# Fitting an antibody to the strands and loops of a gamma-glutamyl cyclotransferase

A protein surface built from strands and loops poses a mixed chemical problem: its backbone offers hydrogen bonds, its nonpolar side chains need cover, and its charges need partners or water. Here the surface belonged to an AIG2-like gamma-glutamyl cyclotransferase from Alkalimonas, possibly one domain of the protein, and the binder was an antibody Fv. All structures were modeled, and every verdict on binding was a prediction drawn from them, not a measurement.

Target sequence: MVSLTLWLLWLWWPAPFFFTPDESVEYQQPSYQLFAYGTLRNRFVRKLVTGGDVKVTVDELAGFEREGLNIVANEAAVTVGVRMQVSKRQMQRLDRYERLGLRYCRFQVFLTSGEQAWVYQRLNGEGCEQQQQ

Starting design: VH: QVQLKQSGPGLVQPSQSLSITCTVSGFSLTIAHIHWVRQSPGKGLEWLGVIFANGKGEYNTPFTSRLSINKDNSKSQVFFKMNSLQSNDTAIYYCARGGIPNQFALAYWGQGTLVTVSA VL: DILLTQSPVILSVSPGERVSFSCRASQSVGNNLHWYQQRTNGSPRLLIKYASTLNSGIPSRFSGSGSGTDFTLSINSVESEDIADYYCQQDENSLSTFGAGTKLELK

The predicted pose of the binder on its target:
Amino acid sequence: MVSLTLWLLWLWWPAPFFFTPDESVEYQQPSYQLFAYGTLRNRFVRKLVTGGDVKVTVDELAGFEREGLNIVANEAAVTVGVRMQVSKRQMQRLDRYERLGLRYCRFQVFLTSGEQAWVYQRLNGEGCEQQQQ
Amino acid sequence: QVQLKQSGPGLVQPSQSLSITCTVSGFSLTIAHIHWVRQSPGKGLEWLGVIFANGKGEYNTPFTSRLSINKDNSKSQVFFKMNSLQSNDTAIYYCARGGIPNQFALAYWGQGTLVTVSA
Amino acid sequence: DILLTQSPVILSVSPGERVSFSCRASQSVGNNLHWYQQRTNGSPRLLIKYASTLNSGIPSRFSGSGSGTDFTLSINSVESEDIADYYCQQDENSLSTFGAGTKLELK
């Protein structure tokens, strides 16, 4: 109940539907794979943000540990999450939800399964410093 | 502290198999992808394949029929095996790891194993 | 497979000159392009990762730029220790590839 209220306030501040990622962000692929370790693990949140019922598979990201709604580099750690395939349009909606360039960056990783995925990290994190879209 | 040390034969007869062991230290093979790269005078650096943290291998297209990469997590060892060697397989063979263990940007390299395929 | 074409094959420069290395991909790799140096008798050394990010311990005279298909490695003032072969690598997908390399030599 309190968590839902705080999540709704977070969604509107700054409002993700008014946010547009920088023009340099390109959406060249017809689909993208995303690894989610935070709120997007929740089916209801995924459906609200992407506008569809996106299926997920459990996977792991090595070299990072989860801290709340963020990850930080730790060579000894593994972060458990889910990977999902999304359309170009769904990726654009996800970038708005995560406020790409304002609150989060994303970078590509090879998960422990060998699957390649995008992952969101708070700005100025280790992945953001090495690679960002 | 991250180290990759290689062992294996340096001289191989044509049509025989090459085996190189990469022994790692300072990290666990359960969290890292280990790559194999060779260098020859004619082709420079050539990516051969990777073994992912979960043990799945993926090989560069020309090598899929004759290359296998395996590992023993408990011994911290990765095993490179390539069959049917020819003279153009003469090269220095490297194992390597990313800076962050899930990356393909290879920050840590073994010392290399010179493999000469005799005529 | 993604082909990386490096040019020129050989660069000859005097100490202190600026030099640029070119790498062109056969299809877009985003910023999933890395640069390596290899000196004679040495293991490869990661210089630049993800097109423009300097690897830890690499001198600031090295820089990288580009995205998509066209990438450049630059040394703003060549030193004698920079004499080596330089390679680009892509990892847009799990079938990673290297370019054929560019040799840097002194005049």
């Amino acid at each position: 109940m309190v968590s839902l209220t705080l999540w709704l306030l977070w969604l509107w501040w700054p409002a993700p539907f008014f946010f547009t990622p920088d023009e340099s962000v390109e959406y060249q692929q017809p689909s993208y794979q995303l690894f989610a370790y935070g709120t997007l693990r929740n089916r209801f949140v995924r459906k609200l943000v992407t506008g569809g019922d996106v299926k997920v598979t459990v996977d792991e990201l090595a070299g990072f540990e989860r801290e709340g709604l963020n990850i930080v580099a730790n060579e000894a750690a593994v972060t458990v999450g889910v990977r999902m395939q999304v359309s170009k349009r769904q990726m654009q909606r996800l970038d708005r939800y995560e406020r790409l360039g304002l609150r989060y960056c994303r970078f590509q990783v090879f998960l422990t399964s060998g699957e390649q995925a995008w992952v969101y990290q708070r700005l100025n994190g280790e992945g953001c410093e090495q690679q960002q879209q | 502290q991250v180290q990759l040390k290689q062992s294996g034969p340096g001289l191989v007869q044509p049509s025989q198999s090459l085996s190189i062991t990469c022994t790692v230290s300072g990290f666990s093979l359960t969290i890292a992808h280990i790559h194999w790269v060779r260098q020859s005078p004619g082709k420079g650096l050539e990516w051969l394949g990777v073994i992912f943290a979960n043990g799945k291998g993926e090989y560069n297209t020309p090598f899929t029929s004759r290359l296998s990469i395996n590992k023993d997590n408990s011994k911290s060892q990765v095993f490179f095996k390539m069959n049917s060697l020819q003279s153009n397989d003469t090269a220095i063979y490297y194992c390597a790891r990313g800076g962050i263990p899930n990356q393909f940007a290879l920050a840590y390299w073994g010392q290399g194993t010179l493999v000469t395929v005799s005529a | 497979d993604i082909l990386l074409t490096q040019s020129p094959v050989i660069l000859s420069v005097s100490p202190g000159e600026r030099v640029s290395f070119s790498c062109r991909a056969s299809q877009s790799v985003g910023n999933n392009l890395h640069w390596y140096q290899q000196r004679t008798n040495g293991s490869p050394r990661l210089l630049i990762k993800y097109a423009s990010t300097l690897n830890s311990g690499i001198p600031s005279r090295f820089s990288g730029s580009g995205s998509g298909t066209d990438f450049t490695l630059s040394i703003n003032s060549v030193e004698s220790e920079d004499i080596a072969d330089y390679y680009c690598q892509q990892d847009e997908n799990s079938l990673s590839t290297f370019g054929a390399g560019t040799k840097l030599e002194l005049k």

Heavy- and light-chain residues carry the prefixes H: and L:, and target residues have none. Numbering runs sequentially along each chain and follows no antibody scheme.

In the starting model, H:H33 hydrogen-bonded to the backbone of F110 and L111, while H:F104 rested against F110. CDR-H2 lay along T112 to G114, and H:R97 formed a salt bridge with E75. Each candidate was built from the current lead, the best design up to that point, and compared with it.

## The CDR-H3 loop

The first candidate, H:N102G, ranked better. The asparagine had only grazed L61, A62, F64, V109 and F110, whereas the glycine made a backbone-to-backbone hydrogen bond with F110. Being small and flexible, glycine probably let the loop approach the target strand. L:Y50 lost its packing against Q130 and Q131, but the candidate still became the current lead.

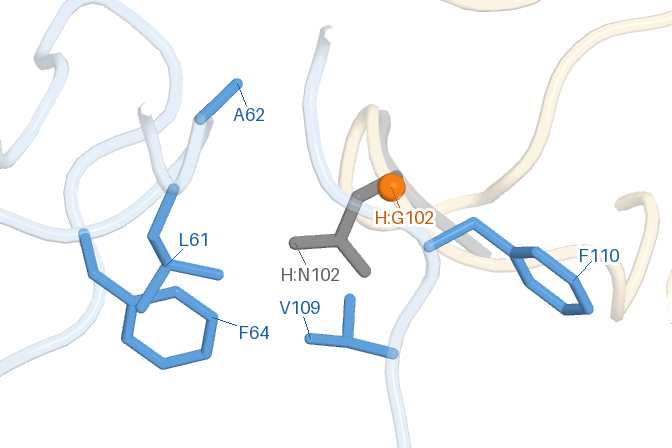
H:N102G near L61, A62, F64, V109 and F110, with the old side chain in gray, the new one in orange and target residues in blue. The close-ups each come from a single predicted structure, whose polar contacts are dashed; only those that persist from model to model count as bonds in the text.

H:F27A with H:I100V came out far behind in the prediction. H:F27, in CDR-H1, had only brushed E75, and H:I100 had packed against F64 and Q133. The candidate could not be placed reliably on the target. A phenylalanine at this position often supports CDR-H1 from within, so its loss may have mattered, but the substitutions were not tested separately.

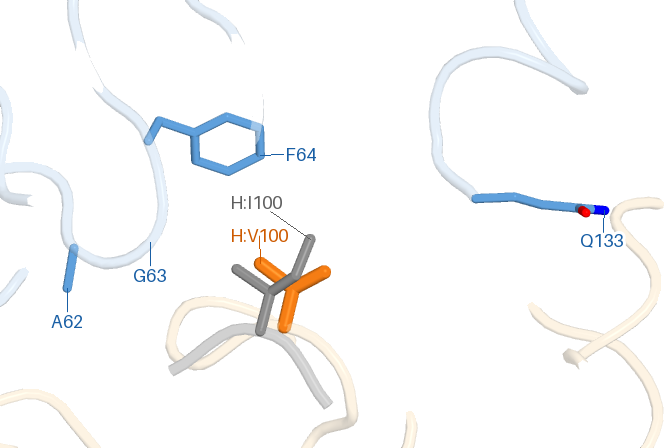
H:I100V with A62, G63, F64 and Q133.

The pair H:I100K and L:N31K was computed to be favorable. H:K100 gave up the packing on F64 but stayed against Q133 and hydrogen-bonded to its backbone. Lysine plausibly suited this terminal residue by offering a donor at the end of a flexible chain. In CDR-L1, L:N31 had skimmed Q132, and L:K31 found no lasting partner. Nearby in the interface, H:F52 gained packing on S113 while H:N54 lost a hydrogen bond to that residue's backbone. Neither lysine could be credited alone, and both were carried forward.

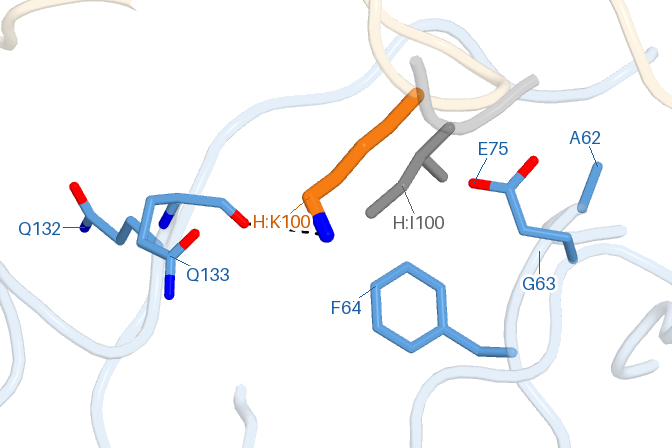
H:I100K with F64, Q132, Q133 and neighboring target residues.

## Contacts around the F110 strand

A candidate combining H:H33Y, H:F52Y and H:G102V ranked far worse, and its placement on the target was uncertain. In the current lead, H:H33 bonded to the backbone of F110 and L111 and packed against F110 and T112. H:F52 covered S113 and G114, and H:G102 bonded to F110. A longer tyrosine would struggle to copy the histidine's geometry, and branched valine restricts the backbone, though any of the changes could have been responsible.

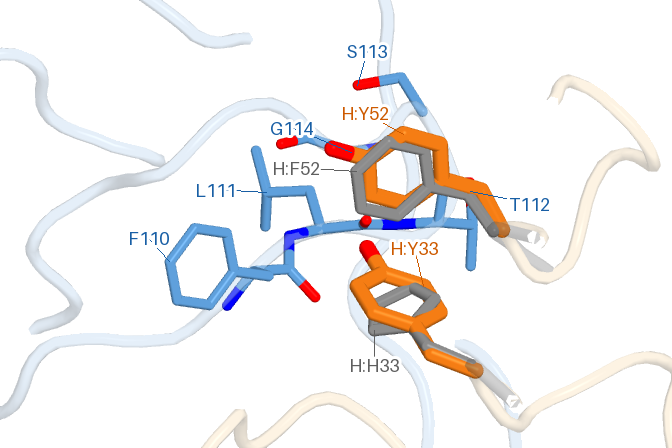
H:H33Y and H:F52Y laid onto the earlier design's pose, beside F110 to G114.

H:I31V together with H:F104Y ranked worse. In CDR-H1, valine kept the isoleucine's glancing contacts with A62, E75 and V78 and also brushed A76. Tyrosine packed on F110 as phenylalanine had. The contacts changed too little to explain the result.

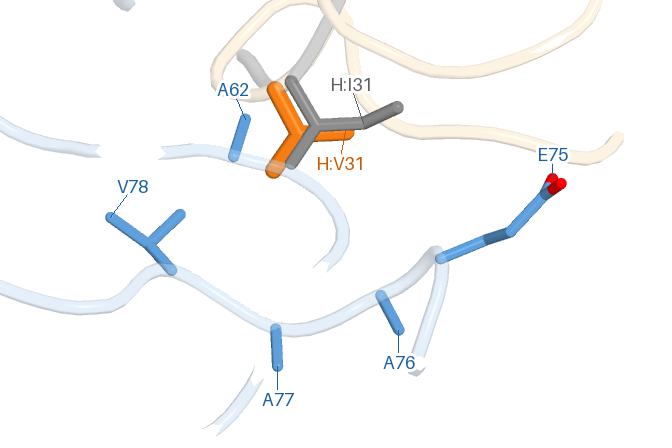
H:I31V with A62, E75, A76 and V78.

The CDR-H3 substitutions H:P101A, H:G102A and H:F104W were computed to be strongly unfavorable. No dependable complex emerged. The proline had fitted against A62, G63 and E75, and the other residues had engaged F110. Replacing rigid proline and flexible glycine while enlarging the aromatic ring may have reshaped the loop.

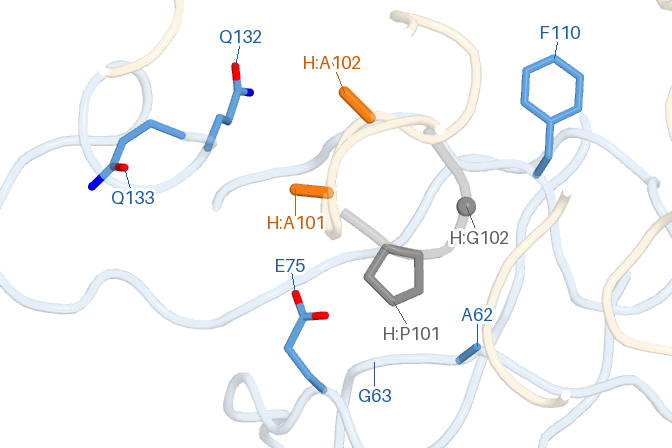
H:P101A and H:G102A laid onto the earlier design's pose, near A62, G63, E75 and F110.

With H:F104Y and L:S94F, the design came out far behind in the prediction and had no well-defined position on the target. Both original residues had packed on F110, the serine from CDR-L3. Since H:Y104 had retained that contact in an earlier candidate, crowding by the new light-chain ring was a plausible cause, though an unproven one.

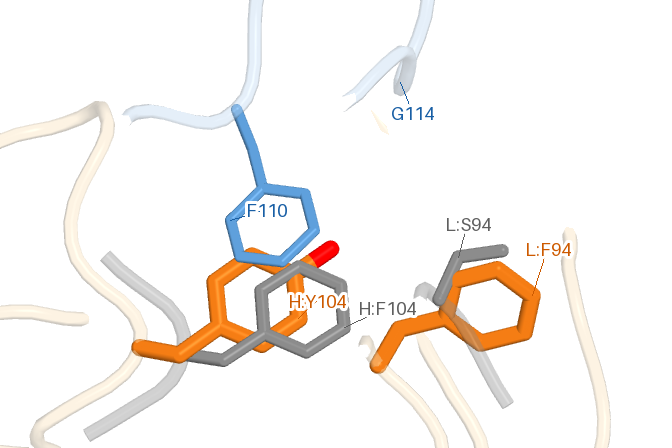
L:S94F and H:F104Y with F110 and G114.

## CDR-H2 and CDR-H3

The combination of H:N54K, L:N55L and L:E92Q came out ahead in the prediction. H:K54 preserved the asparagine's backbone hydrogen bond with T112 and its packing on T112 and S113. It also reached E60, packing against it and forming a salt bridge. Position L:55, in CDR-L2, had no steady target contact before or after. L:E92 had hydrogen-bonded to Q29, whereas L:Q92 only grazed Q29 and Q116. The added charge pair was the likeliest explanation, although it was not isolated. All three substitutions entered the current lead.

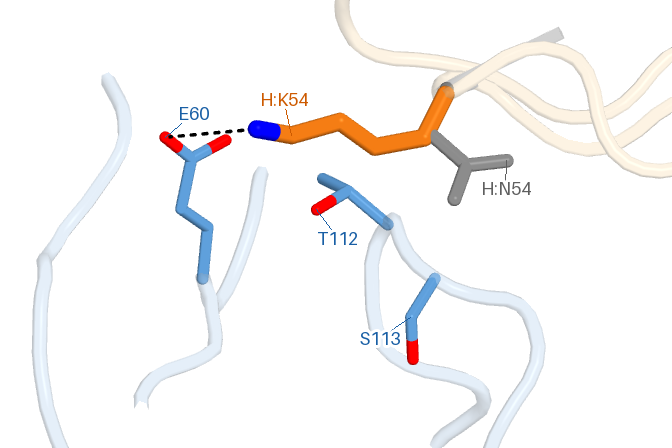
H:N54K with E60, T112 and S113.

Taken alone, H:F104L ranked far worse. Phenylalanine had packed against F110, and with leucine the model no longer settled on a trustworthy arrangement. Leucine is also hydrophobic, so the result suggested that the size and flat shape of the ring mattered.

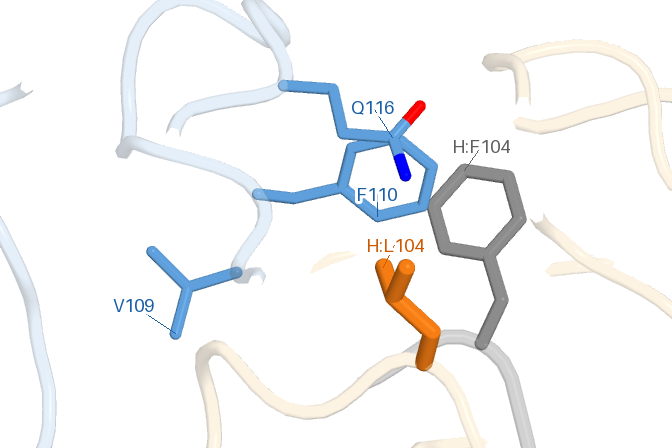
H:F104L with V109, F110 and Q116.

H:K54R, H:P101S and H:G102E were together computed to be highly unfavorable, leaving no reliable model of the complex. Arginine retained the charge that had paired with E60. Serine, however, removed the proline ring from A62, G63 and E75, and glutamate put a charge where glycine had approached F110. The CDR-H3 changes were thus reasonable suspects, and arginine's own effect remained unknown.

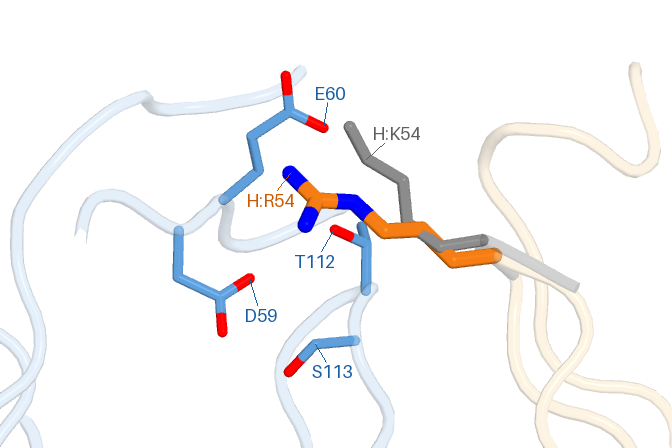
H:K54R with D59, E60, T112 and S113.

## CDR-L3 and the heavy-chain loops

The single substitution L:D91H came out far behind in the prediction. Aspartate had packed on F110 and made a hydrogen bond to Q116 through its own backbone. Histidine kept the packing but lost the bond, and H:H33 stopped packing on F110. A new salt bridge between L:K31 and E129 and a hydrogen bond from L:S94 to the backbone of G114 did not compensate. The bulkier ring may have shifted the fit around F110.

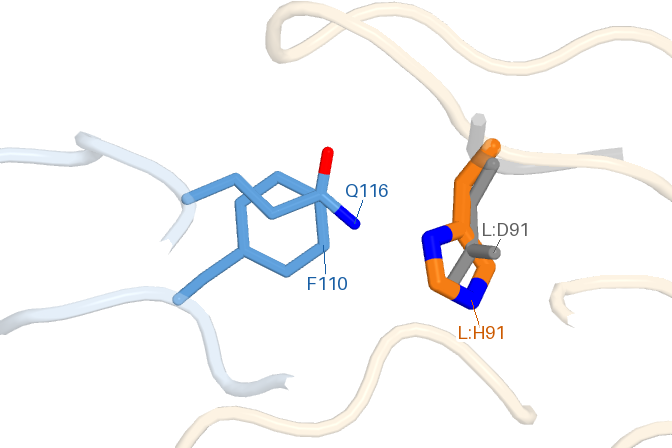
L:D91H with F110 and Q116.

A candidate carrying H:I31L, H:F104W and L:N93S ranked far worse. Leucine turned glancing contacts into packing on A62 and A76, tryptophan still met F110, and serine skimmed F110 and Q116 as asparagine had. L:K31 again paired with E129, but both H:H33 and L:D91 lost their packing on F110. The larger indole may have displaced them, which would make this another case of peripheral gains failing to offset central losses.

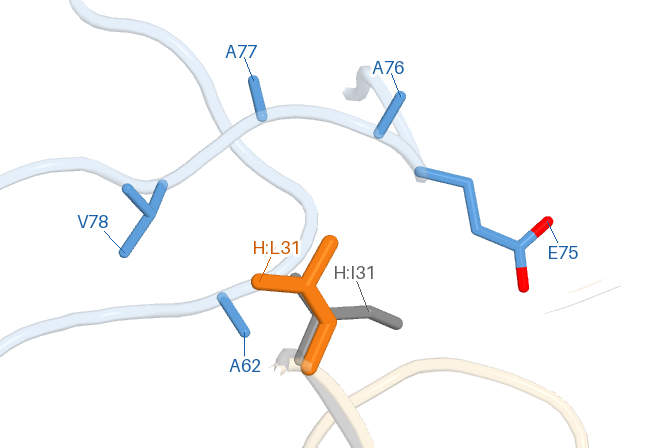
H:I31L with A62, E75, A76 and V78.

Pairing H:F52L with L:D91E was computed to be very unfavorable, and no convincing placement was found. H:F52 had lain over S113 and G114, where the missing side chain of glycine leaves room for a flat ring. L:D91 had engaged F110 and Q116. Glutamate kept the charge but added length, so either substitution could have spoiled the fit.

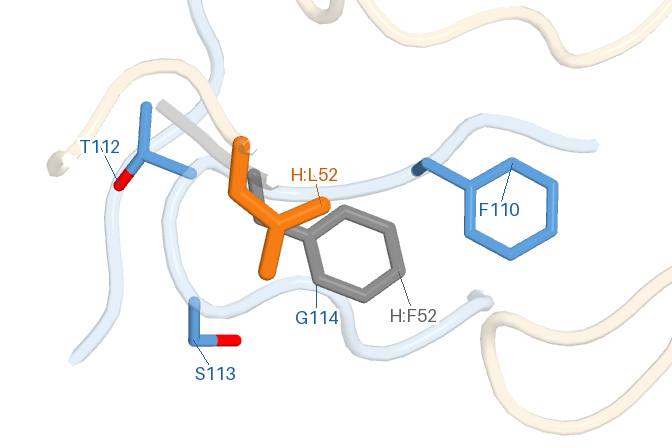
H:F52L with F110, T112, S113 and G114.

H:P101A with L:S94D also ranked far worse, with the binder's position left in doubt. Alanine removed the ring that had packed on A62, G63 and E75, while aspartate brought a charge to the serine's place beside nonpolar F110. Both were plausible costs, and they could not be separated.

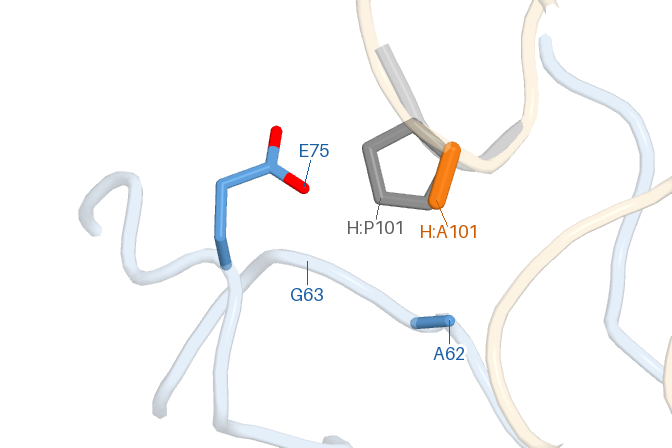
H:P101A with A62, G63 and E75.

H:G102L came out behind in the prediction. Leucine found room, packing on L61, A62, F110, L111 and T112, but the glycine's backbone bond with F110 disappeared. H:I31 gained packing on A62, and L:N93 and L:S94 gained hydrogen bonds with Q116 and G114, respectively. However, H:H33 lost both its bond to F110 and its packing there, and the salt bridge from H:R97 to E75 broke. The added nonpolar contact apparently did not repay those losses.

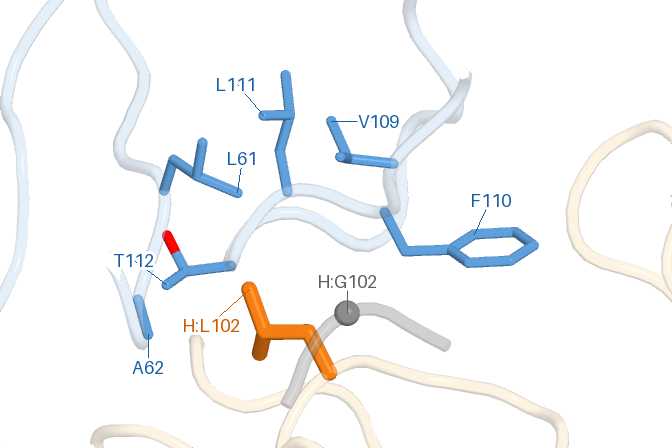
H:G102L with L61, A62 and V109 to T112.

## The complete interface

The best design carried H:N54K, H:I100K, H:N102G, L:N31K, L:N55L and L:E92Q. It ranked far better than the starting design, and its interface was predicted with confidence.

Final design: VH: QVQLKQSGPGLVQPSQSLSITCTVSGFSLTIAHIHWVRQSPGKGLEWLGVIFAKGKGEYNTPFTSRLSINKDNSKSQVFFKMNSLQSNDTAIYYCARGGKPGQFALAYWGQGTLVTVSA VL: DILLTQSPVILSVSPGERVSFSCRASQSVGKNLHWYQQRTNGSPRLLIKYASTLLSGIPSRFSGSGSGTDFTLSINSVESEDIADYYCQQDQNSLSTFGAGTKLELK

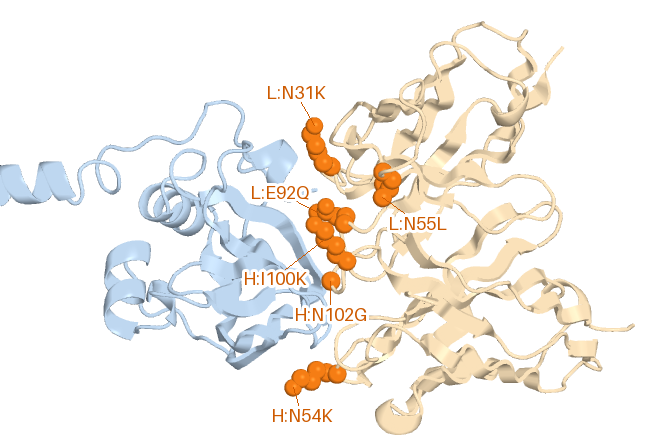
The final complex, with the target in pale blue, the binder in pale orange and side chains that differ from the start as orange spheres.

The predictions favored a close fit around F110 and its strand. Glycine at H:102 and histidine at H:33 supplied hydrogen bonds to the target backbone, while phenylalanine at H:104, aspartate at L:91 and a small serine at L:94 surrounded F110. Single substitutions supported the choices at H:102, H:104 and L:91 most directly.

Farther out, the favored designs kept proline at H:101 against A62 and G63, and phenylalanine at H:52 over S113 and G114. They presented positive charges to E60 from H:K54 and to E75 from H:R97, and a long hydrogen-bond donor to Q133 from H:K100. Support for these choices came from modeled contacts and combined substitutions, so it was less certain.

The models argued against adding bulk or charge beside F110, removing the aromatic ring at H:104, or trading the backbone hydrogen bonds along that strand for extra packing.